The patch of target that this binder covers is mostly helical and largely greasy. Two neighbouring phenylalanines stand at its centre, a methionine and more hydrophobic side chains extend it to one side, and charged residues sit around the rim. The target is an SCP2 domain-containing protein from Chloroflexota, and the binder is an antibody Fv made of a heavy and a light variable domain. All the structures here are computed, and so is every gain, loss or tie; none of it has been measured, and whether any of these designs really binds is unknown.

Target sequence: MAIFNSADHLYSILHLVFEEVRAVPEQIETFTHSNLVIRIRTLEPEAEILLDGRQPPLEVFYGERPGKANLEITLPANLLHAIWLGEERASNAFFSGKIKTKGNFTKAMQLMDLFRECERVYPQIAAKQNLV

Starting binder, heavy then light chain: VH: EVKLVESGGGLGQPGGSLRLSCATSGFTFSDAAMNWARQPPGKALEWLGFIQSKKHGETTEYSASVKGRFTISRDNSQGILYLQMNTLRAEDSATYYCARLYDESFDYWGQGTSVTVSS VL: DVLMTQTPLSLPVSLGDQASISCRFSQSSLGSSSNNQPEWYLQKSGQSPKLLIYKTSNRASGVPDRFSGSGSGTDFTLKISRVEAEDLGVYYCFQLFFPFMTFGGGTKLEIK

Co-folded model of the target and the binder:
Amino acid sequence: MAIFNSADHLYSILHLVFEEVRAVPEQIETFTHSNLVIRIRTLEPEAEILLDGRQPPLEVFYGERPGKANLEITLPANLLHAIWLGEERASNAFFSGKIKTKGNFTKAMQLMDLFRECERVYPQIAAKQNLV
Amino acid sequence: EVKLVESGGGLGQPGGSLRLSCATSGFTFSDAAMNWARQPPGKALEWLGFIQSKKHGETTEYSASVKGRFTISRDNSQGILYLQMNTLRAEDSATYYCARLYDESFDYWGQGTSVTVSS
Amino acid sequence: DVLMTQTPLSLPVSLGDQASISCRFSQSSLGSSSNNQPEWYLQKSGQSPKLLIYKTSNRASGVPDRFSGSGSGTDFTLKISRVEAEDLGVYYCFQLFFPFMTFGGGTKLEIK
Repeated sequence: MAIFNSADHLYSILHLVFEEVRAVPEQIETFTHSNLVIRIRTLEPEAEILLDGRQPPLEVFYGERPGKANLEITLPANLLHAIWLGEERASNAFFSGKIKTKGNFTKAMQLMDLFRECERVYPQIAAKQNLV
Repeated sequence: EVKLVESGGGLGQPGGSLRLSCATSGFTFSDAAMNWARQPPGKALEWLGFIQSKKHGETTEYSASVKGRFTISRDNSQGILYLQMNTLRAEDSATYYCARLYDESFDYWGQGTSVTVSS
Repeated sequence: DVLMTQTPLSLPVSLGDQASISCRFSQSSLGSSSNNQPEWYLQKSGQSPKLLIYKTSNRASGVPDRFSGSGSGTDFTLKISRVEAEDLGVYYCFQLFFPFMTFGGGTKLEIK
């Protein structure tokens, strides 16, 4: 059962999430000082965002974007939803093969603060947007 | 009946190479994610890396301590897991274990094979 | 960056004692702000590690009920209610982290 109706629907939700995350920049300093550029691709719907961790404030770009990223992560959109609701652990999804990755992940630990903040804010946003 | 048996350990030289094997039986090897870990004499266990099942693309990840020097591969037709160890260092001296990852746990381990890198 | 700290390093006991081993995480697992879910392994001298506890508190098959795991957030404990000789060895906590896995530093359970 698809949670997100379209890429534009997903982008609108992600925008709400990342605006709240940006509001507390000290909680994501590990990522915004990591010098990493991360691409996240979803399936069902197909969508793409780019997370710029080279300097604060956090910048997020929505839609297909040319160029290389240090890390690329591909997962179903419903899985991202489940992870940010705390219903699925990202580590479990990765090691079971549900998340596809490309690039140098020795520094992927620097995403932990950012994703933790997404998980903190997402449940309330999802409830207000009737995704739960 | 799941069995994992490591082999290929022995004496290595700094800067040299060794290749370890892990022969498996008692399960469908190609369906399993597989791991290498090591334990230096008198020290803690250290995870080294894993390789995904065939279905999930056989992608690999490595700990920072060995990335760029070690390579994990698998022969799904023979049910054998490999660890290619290049650019050996004295700190690579350890007992090396292969282990199967199932439902987030290492449910089966081999007996280990010892590697000594002399200076 | 140490992700997990296991204490004590050595735990001398008498047979029949209660033993308690701690595992503390520097942060939560990626993808769940409330849930580290460590596993516990026992490695007896000269042997491979064996799984005791998975997902914080579930005993693996064949593990006696004198072993119990507990904890939440960043602080976790393995307890042995009455230590027997077969329980001696080194205990490791273990966690899957995206994209790595890590063992704690180990706790040697040994006779006084």

Binder residues carry the prefix H: or L: and are numbered straight along each chain; residues without a prefix belong to the target. In the starting model, F94 and F95 are the central pair. H:F50 lies against both, the side chain of H:Q52 hydrogen-bonds to their backbone, and H:L101, L:L96 and L:M101 cover F95. L:F98, L:P99 and L:F100 from CDR-L3 spread over the neighbouring surface, while CDR-L1 reaches R89 and E119 at the rim. Each variant below is compared with the parent sequence, meaning the best design so far.

The first variant combines H:Q52S in CDR-H2 with L:S32K and L:S33N in CDR-L1. It is predicted to bind more weakly, so the parent sequence stands. In the parent, H:Q52 bonds to the backbone of F94 and F95, while L:S32 and L:S33 use their own backbones to reach E119. The variant's model is too uncertain to show what replaces these contacts, and the three edits cannot be told apart. One plausible factor is that serine is too short to reach as glutamine does.

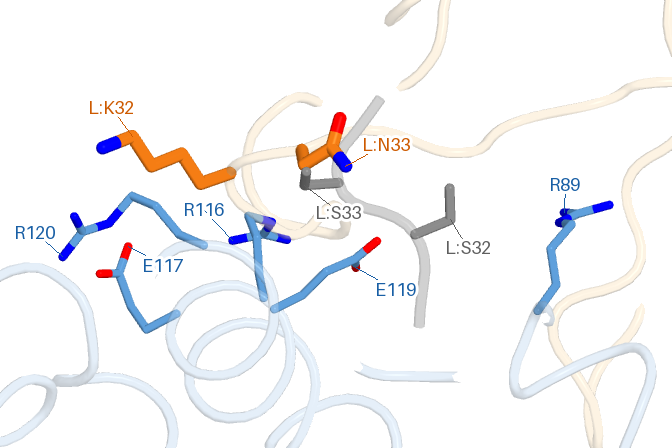
L:S33N and L:S32K near R89, R116, E117, E119 and R120, with the variant laid onto the earlier pose; old side chains are gray, new ones orange and target residues blue. Dashes in these pictures mark polar contacts in a single prediction; the discussion ignores those that don't recur across predictions.

The next variant carries one edit, H:H56V, in CDR-H2. It is predicted to bind more tightly and becomes the parent sequence. Histidine and valine both rest against G97, but the pose shifts: H:Q52 now also touches F95, and H:E104 exchanges its bond to the N92 side chain for bonds to S91 and the N92 backbone. Valine probably suits this spot because it is small and nonpolar, with no polar group to bury.

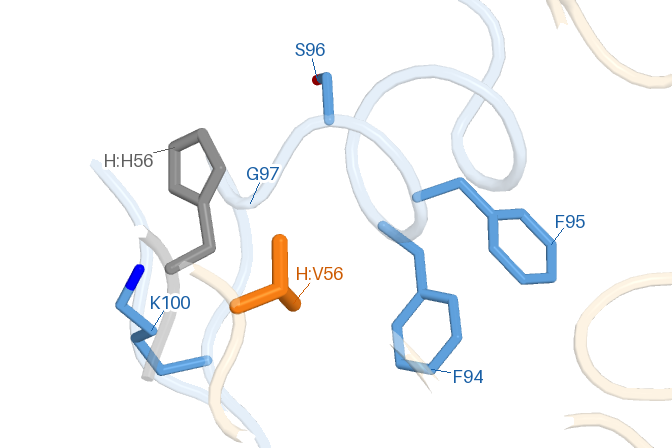
H:H56V beside F94, F95, S96, G97 and K100.

Three light-chain edits come together now: L:S34N and L:Q37E in CDR-L1, and L:P99L in CDR-L3. The computed gain is large, and this variant is the new parent sequence. L:P99 had only grazed A108, whereas L:L99 lies against F94 and F105. L:Q37 had hydrogen-bonded to R89, and L:E37 forms a salt bridge with it. L:N34 makes only loose contacts around R89 and E119. A negative charge facing an arginine and a larger greasy side chain near two phenylalanines both make chemical sense, but the credit cannot be divided.

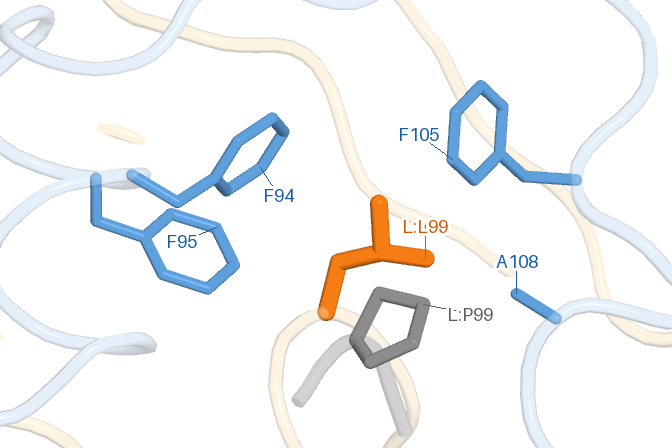
L:P99L beside F94, F95, F105 and A108.

L:F100Y adds a single hydroxyl group in CDR-L3. The variant is predicted to bind more weakly, and the parent sequence is kept. L:F100 sits against F105, A108 and M109. L:Y100 hydrogen-bonds to the backbone of F105 and T106, yet its contacts with A108 and M109 are gone. The new bonds apparently do not repay the lost greasy contact.

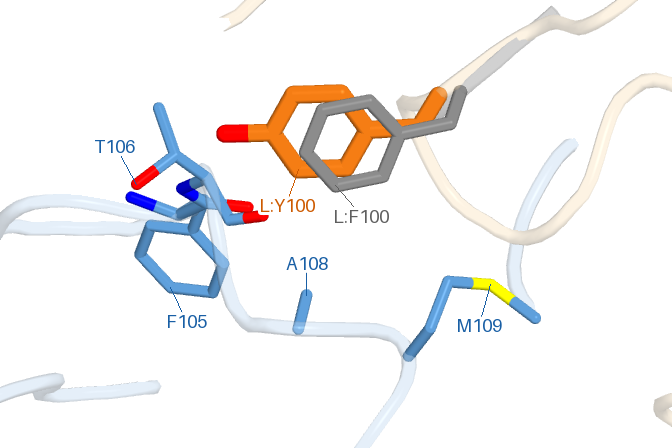
L:F100Y beside F105, T106, A108 and M109.

H:V56H, L:L30R and L:N34G are made together. This variant is expected to bind much more weakly, and the parent sequence is unchanged. H:V56 had rested against G97 and L:L30 against M112, while L:N34 made only light contact. No reliable placement emerges for the new residues, so the contacts cannot explain the loss. An arginine in place of a leucine beside M112 may be part of it, since that swaps a greasy group for a charged one.

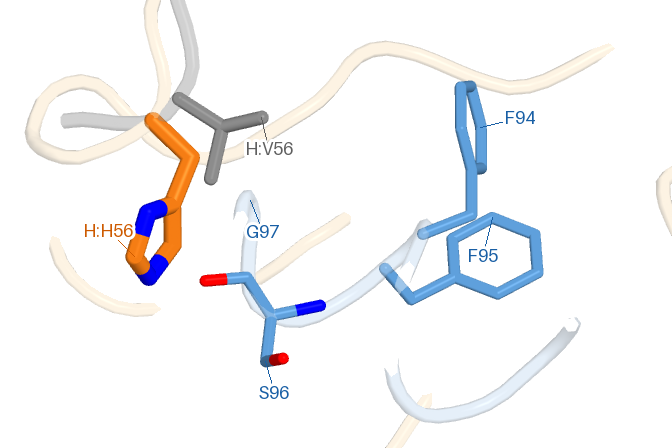
H:V56H beside F94, F95, S96 and G97.

Three CDR-L3 edits follow in one variant: L:L96I, L:F98V and L:F100A. Predicted binding falls sharply, and the parent sequence remains. In the parent, these residues cover S91, F95, A90, F94, F105, A108 and M109. In the variant the antibody is modelled on a different part of the target, where L:I96 and L:V98 meet residues such as P66, G67 and K68, and L:A100 has no lasting contact. Removing two aromatic rings at once probably leaves too little to hold the original pose, though the edits are not separated.

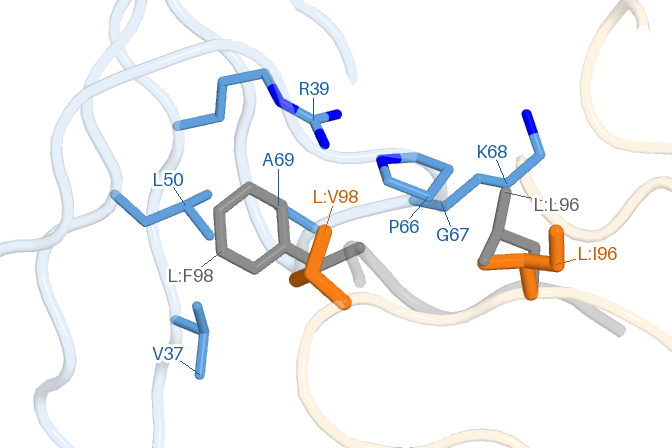
L:F98V and L:L96I near V37, R39, L50, P66, G67, K68 and A69, with the old binder laid onto the new pose.

H:Q52L stands alone. It is predicted to bind more weakly, so the parent sequence keeps its glutamine. H:Q52 touches F95 and bonds through its side chain to the backbone of F94. H:L52 touches both phenylalanines but cannot make that bond. The likely lesson is that greasy contact alone does not replace a hydrogen bond here, although some CDR-L1 contacts change too.

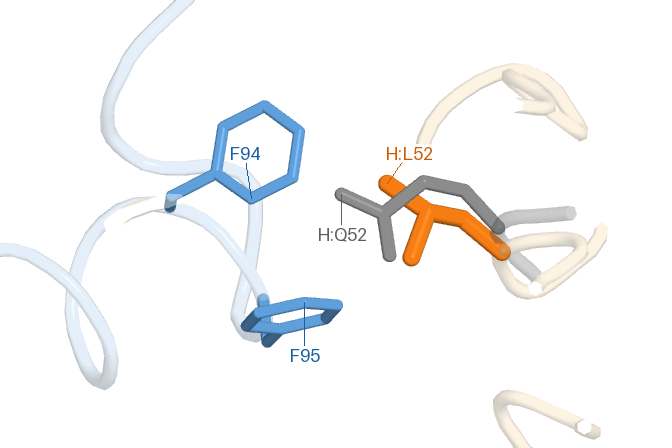
H:Q52L beside F94 and F95.

The next variant joins H:A33S in CDR-H1, H:V56E in CDR-H2 and H:E104Q in CDR-H3. Its computed binding is much weaker, and the parent sequence holds. H:A33 had only brushed F95, H:V56 had covered G97, and H:E104 had paired with R89 and bonded to S91. The new interface is not modelled with confidence, and no one edit can be blamed. Glutamine has no charge, however, so it cannot keep the salt bridge to R89.

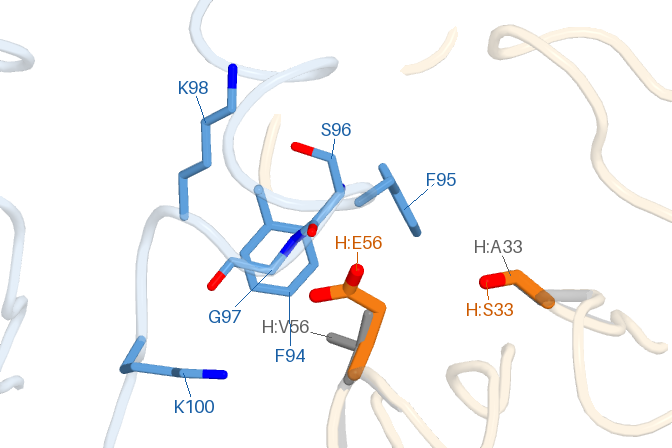
H:V56E and H:A33S near F94, F95, S96, G97, K98 and K100, with the variant laid onto the earlier pose.

L:F100I replaces the ring in CDR-L3 with a branched aliphatic chain. Predicted binding is about level, and the parent sequence does not change. L:F100 sits firmly against F105, A108 and M109, while L:I100 touches F105, T106 and A108 only lightly. Isoleucine is still greasy, which may be why the thinner contact costs nothing noticeable.

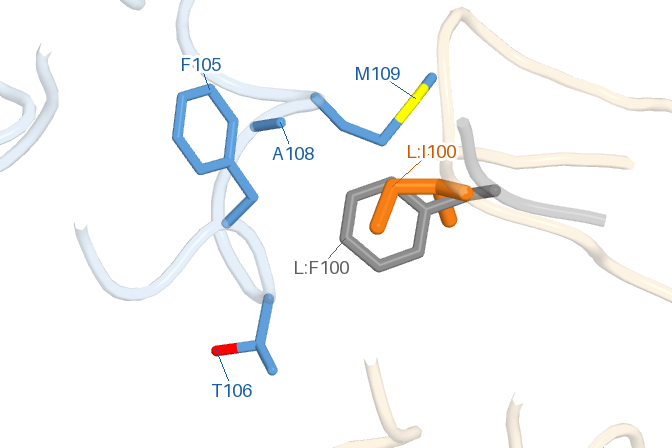
L:F100I beside F105, T106, A108 and M109.

H:F50V trims a large aromatic residue in CDR-H2. This single edit is predicted to weaken binding greatly, so the parent sequence retains phenylalanine. H:F50 spans F94 and F95, whereas H:V50 reaches only F95. Valine is probably too small to cover the pair.

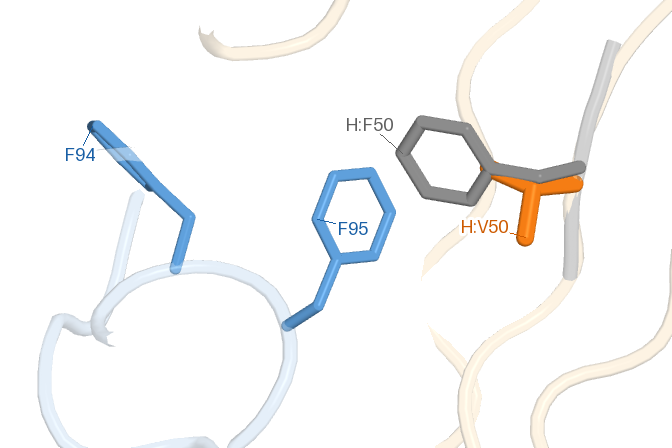
H:F50V beside F94 and F95.

L:S32N is a polar-for-polar edit in CDR-L1. The prediction is a tie, and the parent sequence stays in place. L:S32 holds E119 through both its backbone and its side chain; L:N32 keeps only the backbone bond. That bond does not depend on the side chain, which may explain why little changes.

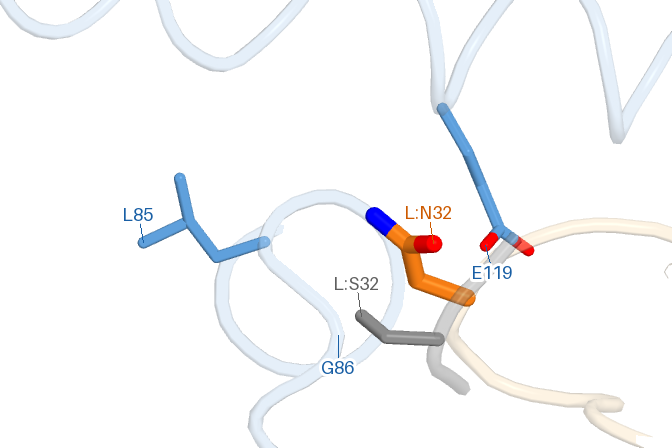
L:S32N near L85, G86 and E119.

L:L30Q, L:S33N and L:F100I are combined next. This variant is predicted to bind more tightly and becomes the parent sequence. L:Q30 gives up the contact with M112, L:N33 keeps its backbone bond to E119, and L:I100 lies against A108 and M109. Elsewhere L:F97 takes up M112 and L:F98 reaches I73. Since L:F100I alone made no clear difference, the gain seems to need at least one of the other edits or the combination, and the contacts do not say which.

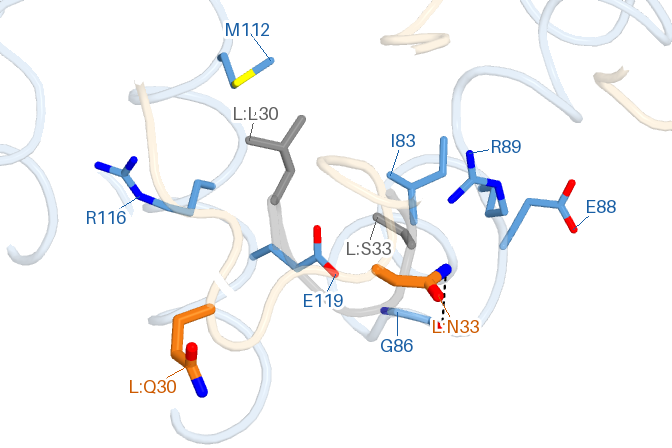
L:S33N and L:L30Q near I83, G86, E88, R89, M112, R116 and E119.

L:G31S, L:F98L and L:L99T make up the following variant. It is predicted to bind much more weakly, and the parent sequence survives. L:F98 touches I73, A90, F94, I99, T101 and F105, while L:L98 keeps only F105. L:T99 holds F94 but loses F105, and L:S31 adds no lasting contact. Smaller or more polar side chains probably cover this greasy surface less well, though the shares of the three edits stay unknown.

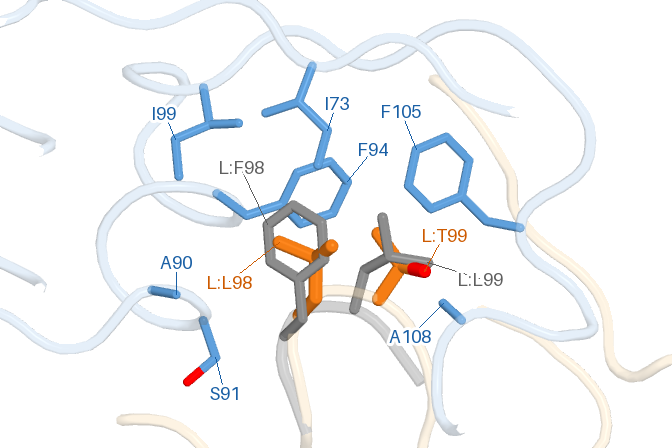
L:F98L and L:L99T near I73, A90, S91, F94, I99, F105 and A108.

L:M101D puts an acid at the end of CDR-L3. The computed loss is large, and the parent sequence keeps methionine. L:M101 rests against F95, and the model gives no dependable position for L:D101. A negative charge is likely a poor partner for a greasy aromatic ring.

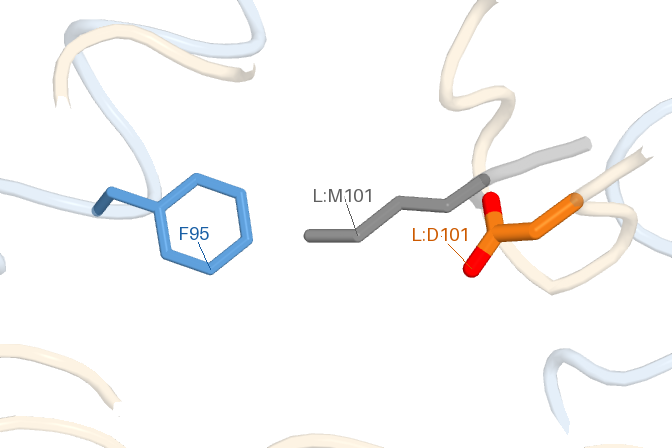
L:M101D beside F95, with the variant laid onto the earlier pose.

H:Q52M, H:V56T and L:I100V are tested as a set. Predicted binding is much weaker, and the parent sequence carries on. In the parent, H:Q52 bonds to the F94 backbone, H:V56 covers S96 and G97, and L:I100 meets A108 and M109. The variant's interface is not resolved well enough to assign the loss, but methionine, like leucine, cannot supply glutamine's hydrogen bond.

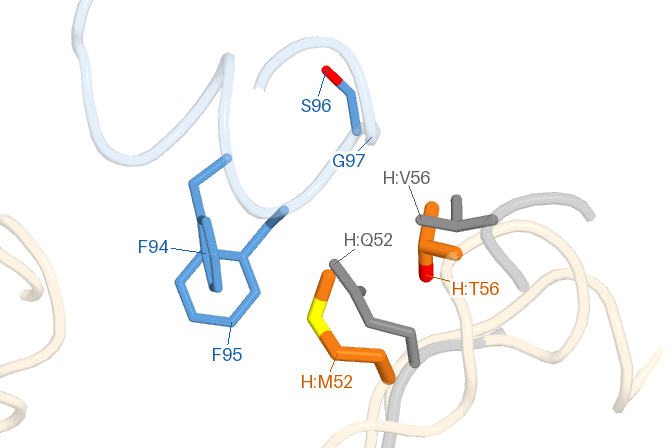
H:V56T and H:Q52M beside F94, F95, S96 and G97.

L:N34K places a positive charge in CDR-L1. It is predicted to bind about as well as the parent sequence, which is retained. L:N34 hydrogen-bonds to E119, while L:K34 finds no lasting partner, despite its opposite charge. The asparagine's bond is apparently worth little overall.

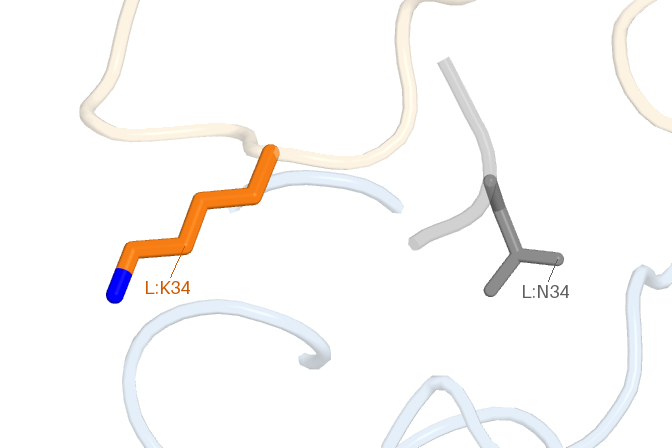
L:N34K, with the old binder laid onto the new pose; no target residue is close enough to be drawn.

The best design is therefore the parent sequence that came from L:L30Q, L:S33N and L:F100I, which also carries the earlier H:H56V, L:S34N, L:Q37E and L:P99L. It is predicted to bind much more tightly than the starting design.

Final binder, heavy then light chain: VH: EVKLVESGGGLGQPGGSLRLSCATSGFTFSDAAMNWARQPPGKALEWLGFIQSKKVGETTEYSASVKGRFTISRDNSQGILYLQMNTLRAEDSATYYCARLYDESFDYWGQGTSVTVSS VL: DVLMTQTPLSLPVSLGDQASISCRFSQSSQGSNNNNEPEWYLQKSGQSPKLLIYKTSNRASGVPDRFSGSGSGTDFTLKISRVEAEDLGVYYCFQLFFLIMTFGGGTKLEIK

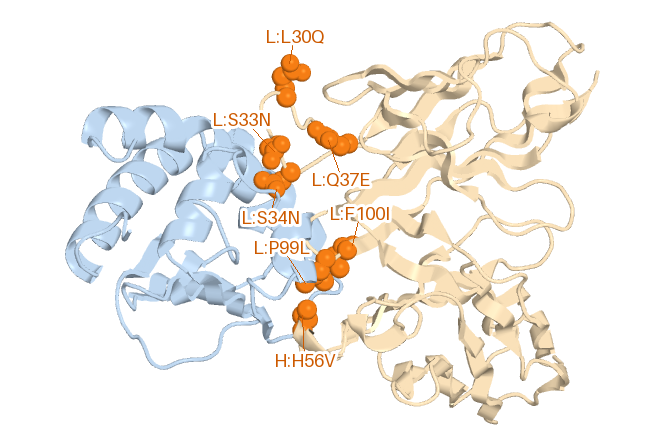
The whole final complex, with the target pale blue, the binder pale orange and the side chains that differ from the start shown as orange spheres.

What the predictions favor is a binder built around F94 and F95. H:50 needs a large aromatic side chain that spans both, since valine alone costs a great deal. H:52 needs glutamine, which combines contact with a hydrogen bond to the backbone; leucine alone is weaker, and serine and methionine also appear only in weaker variants, alongside other edits. H:56 does best with small, nonpolar valine beside G97. Histidine is weaker there, and threonine and glutamate occur only in losing combinations.

CDR-L3 supplies much of the remaining greasy cover. Phenylalanine at L:98 and leucine at L:99 look favorable, though neither has been isolated. L:100 accepts phenylalanine or isoleucine against A108 and M109, but not tyrosine's hydroxyl. L:101 should stay uncharged, and methionine serves well against F95.

At the rim, an acid at H:104 can pair with R89, though its value is tested only in company. CDR-L1 is more forgiving: asparagine at L:32 and lysine at L:34 change little, and the backbone bond to E119 matters more visibly in the models than the side chains around it. The things to avoid are acids facing F95, trimmed aromatics over the phenylalanine pair, and greasy replacements that give up the hydrogen bond at H:52.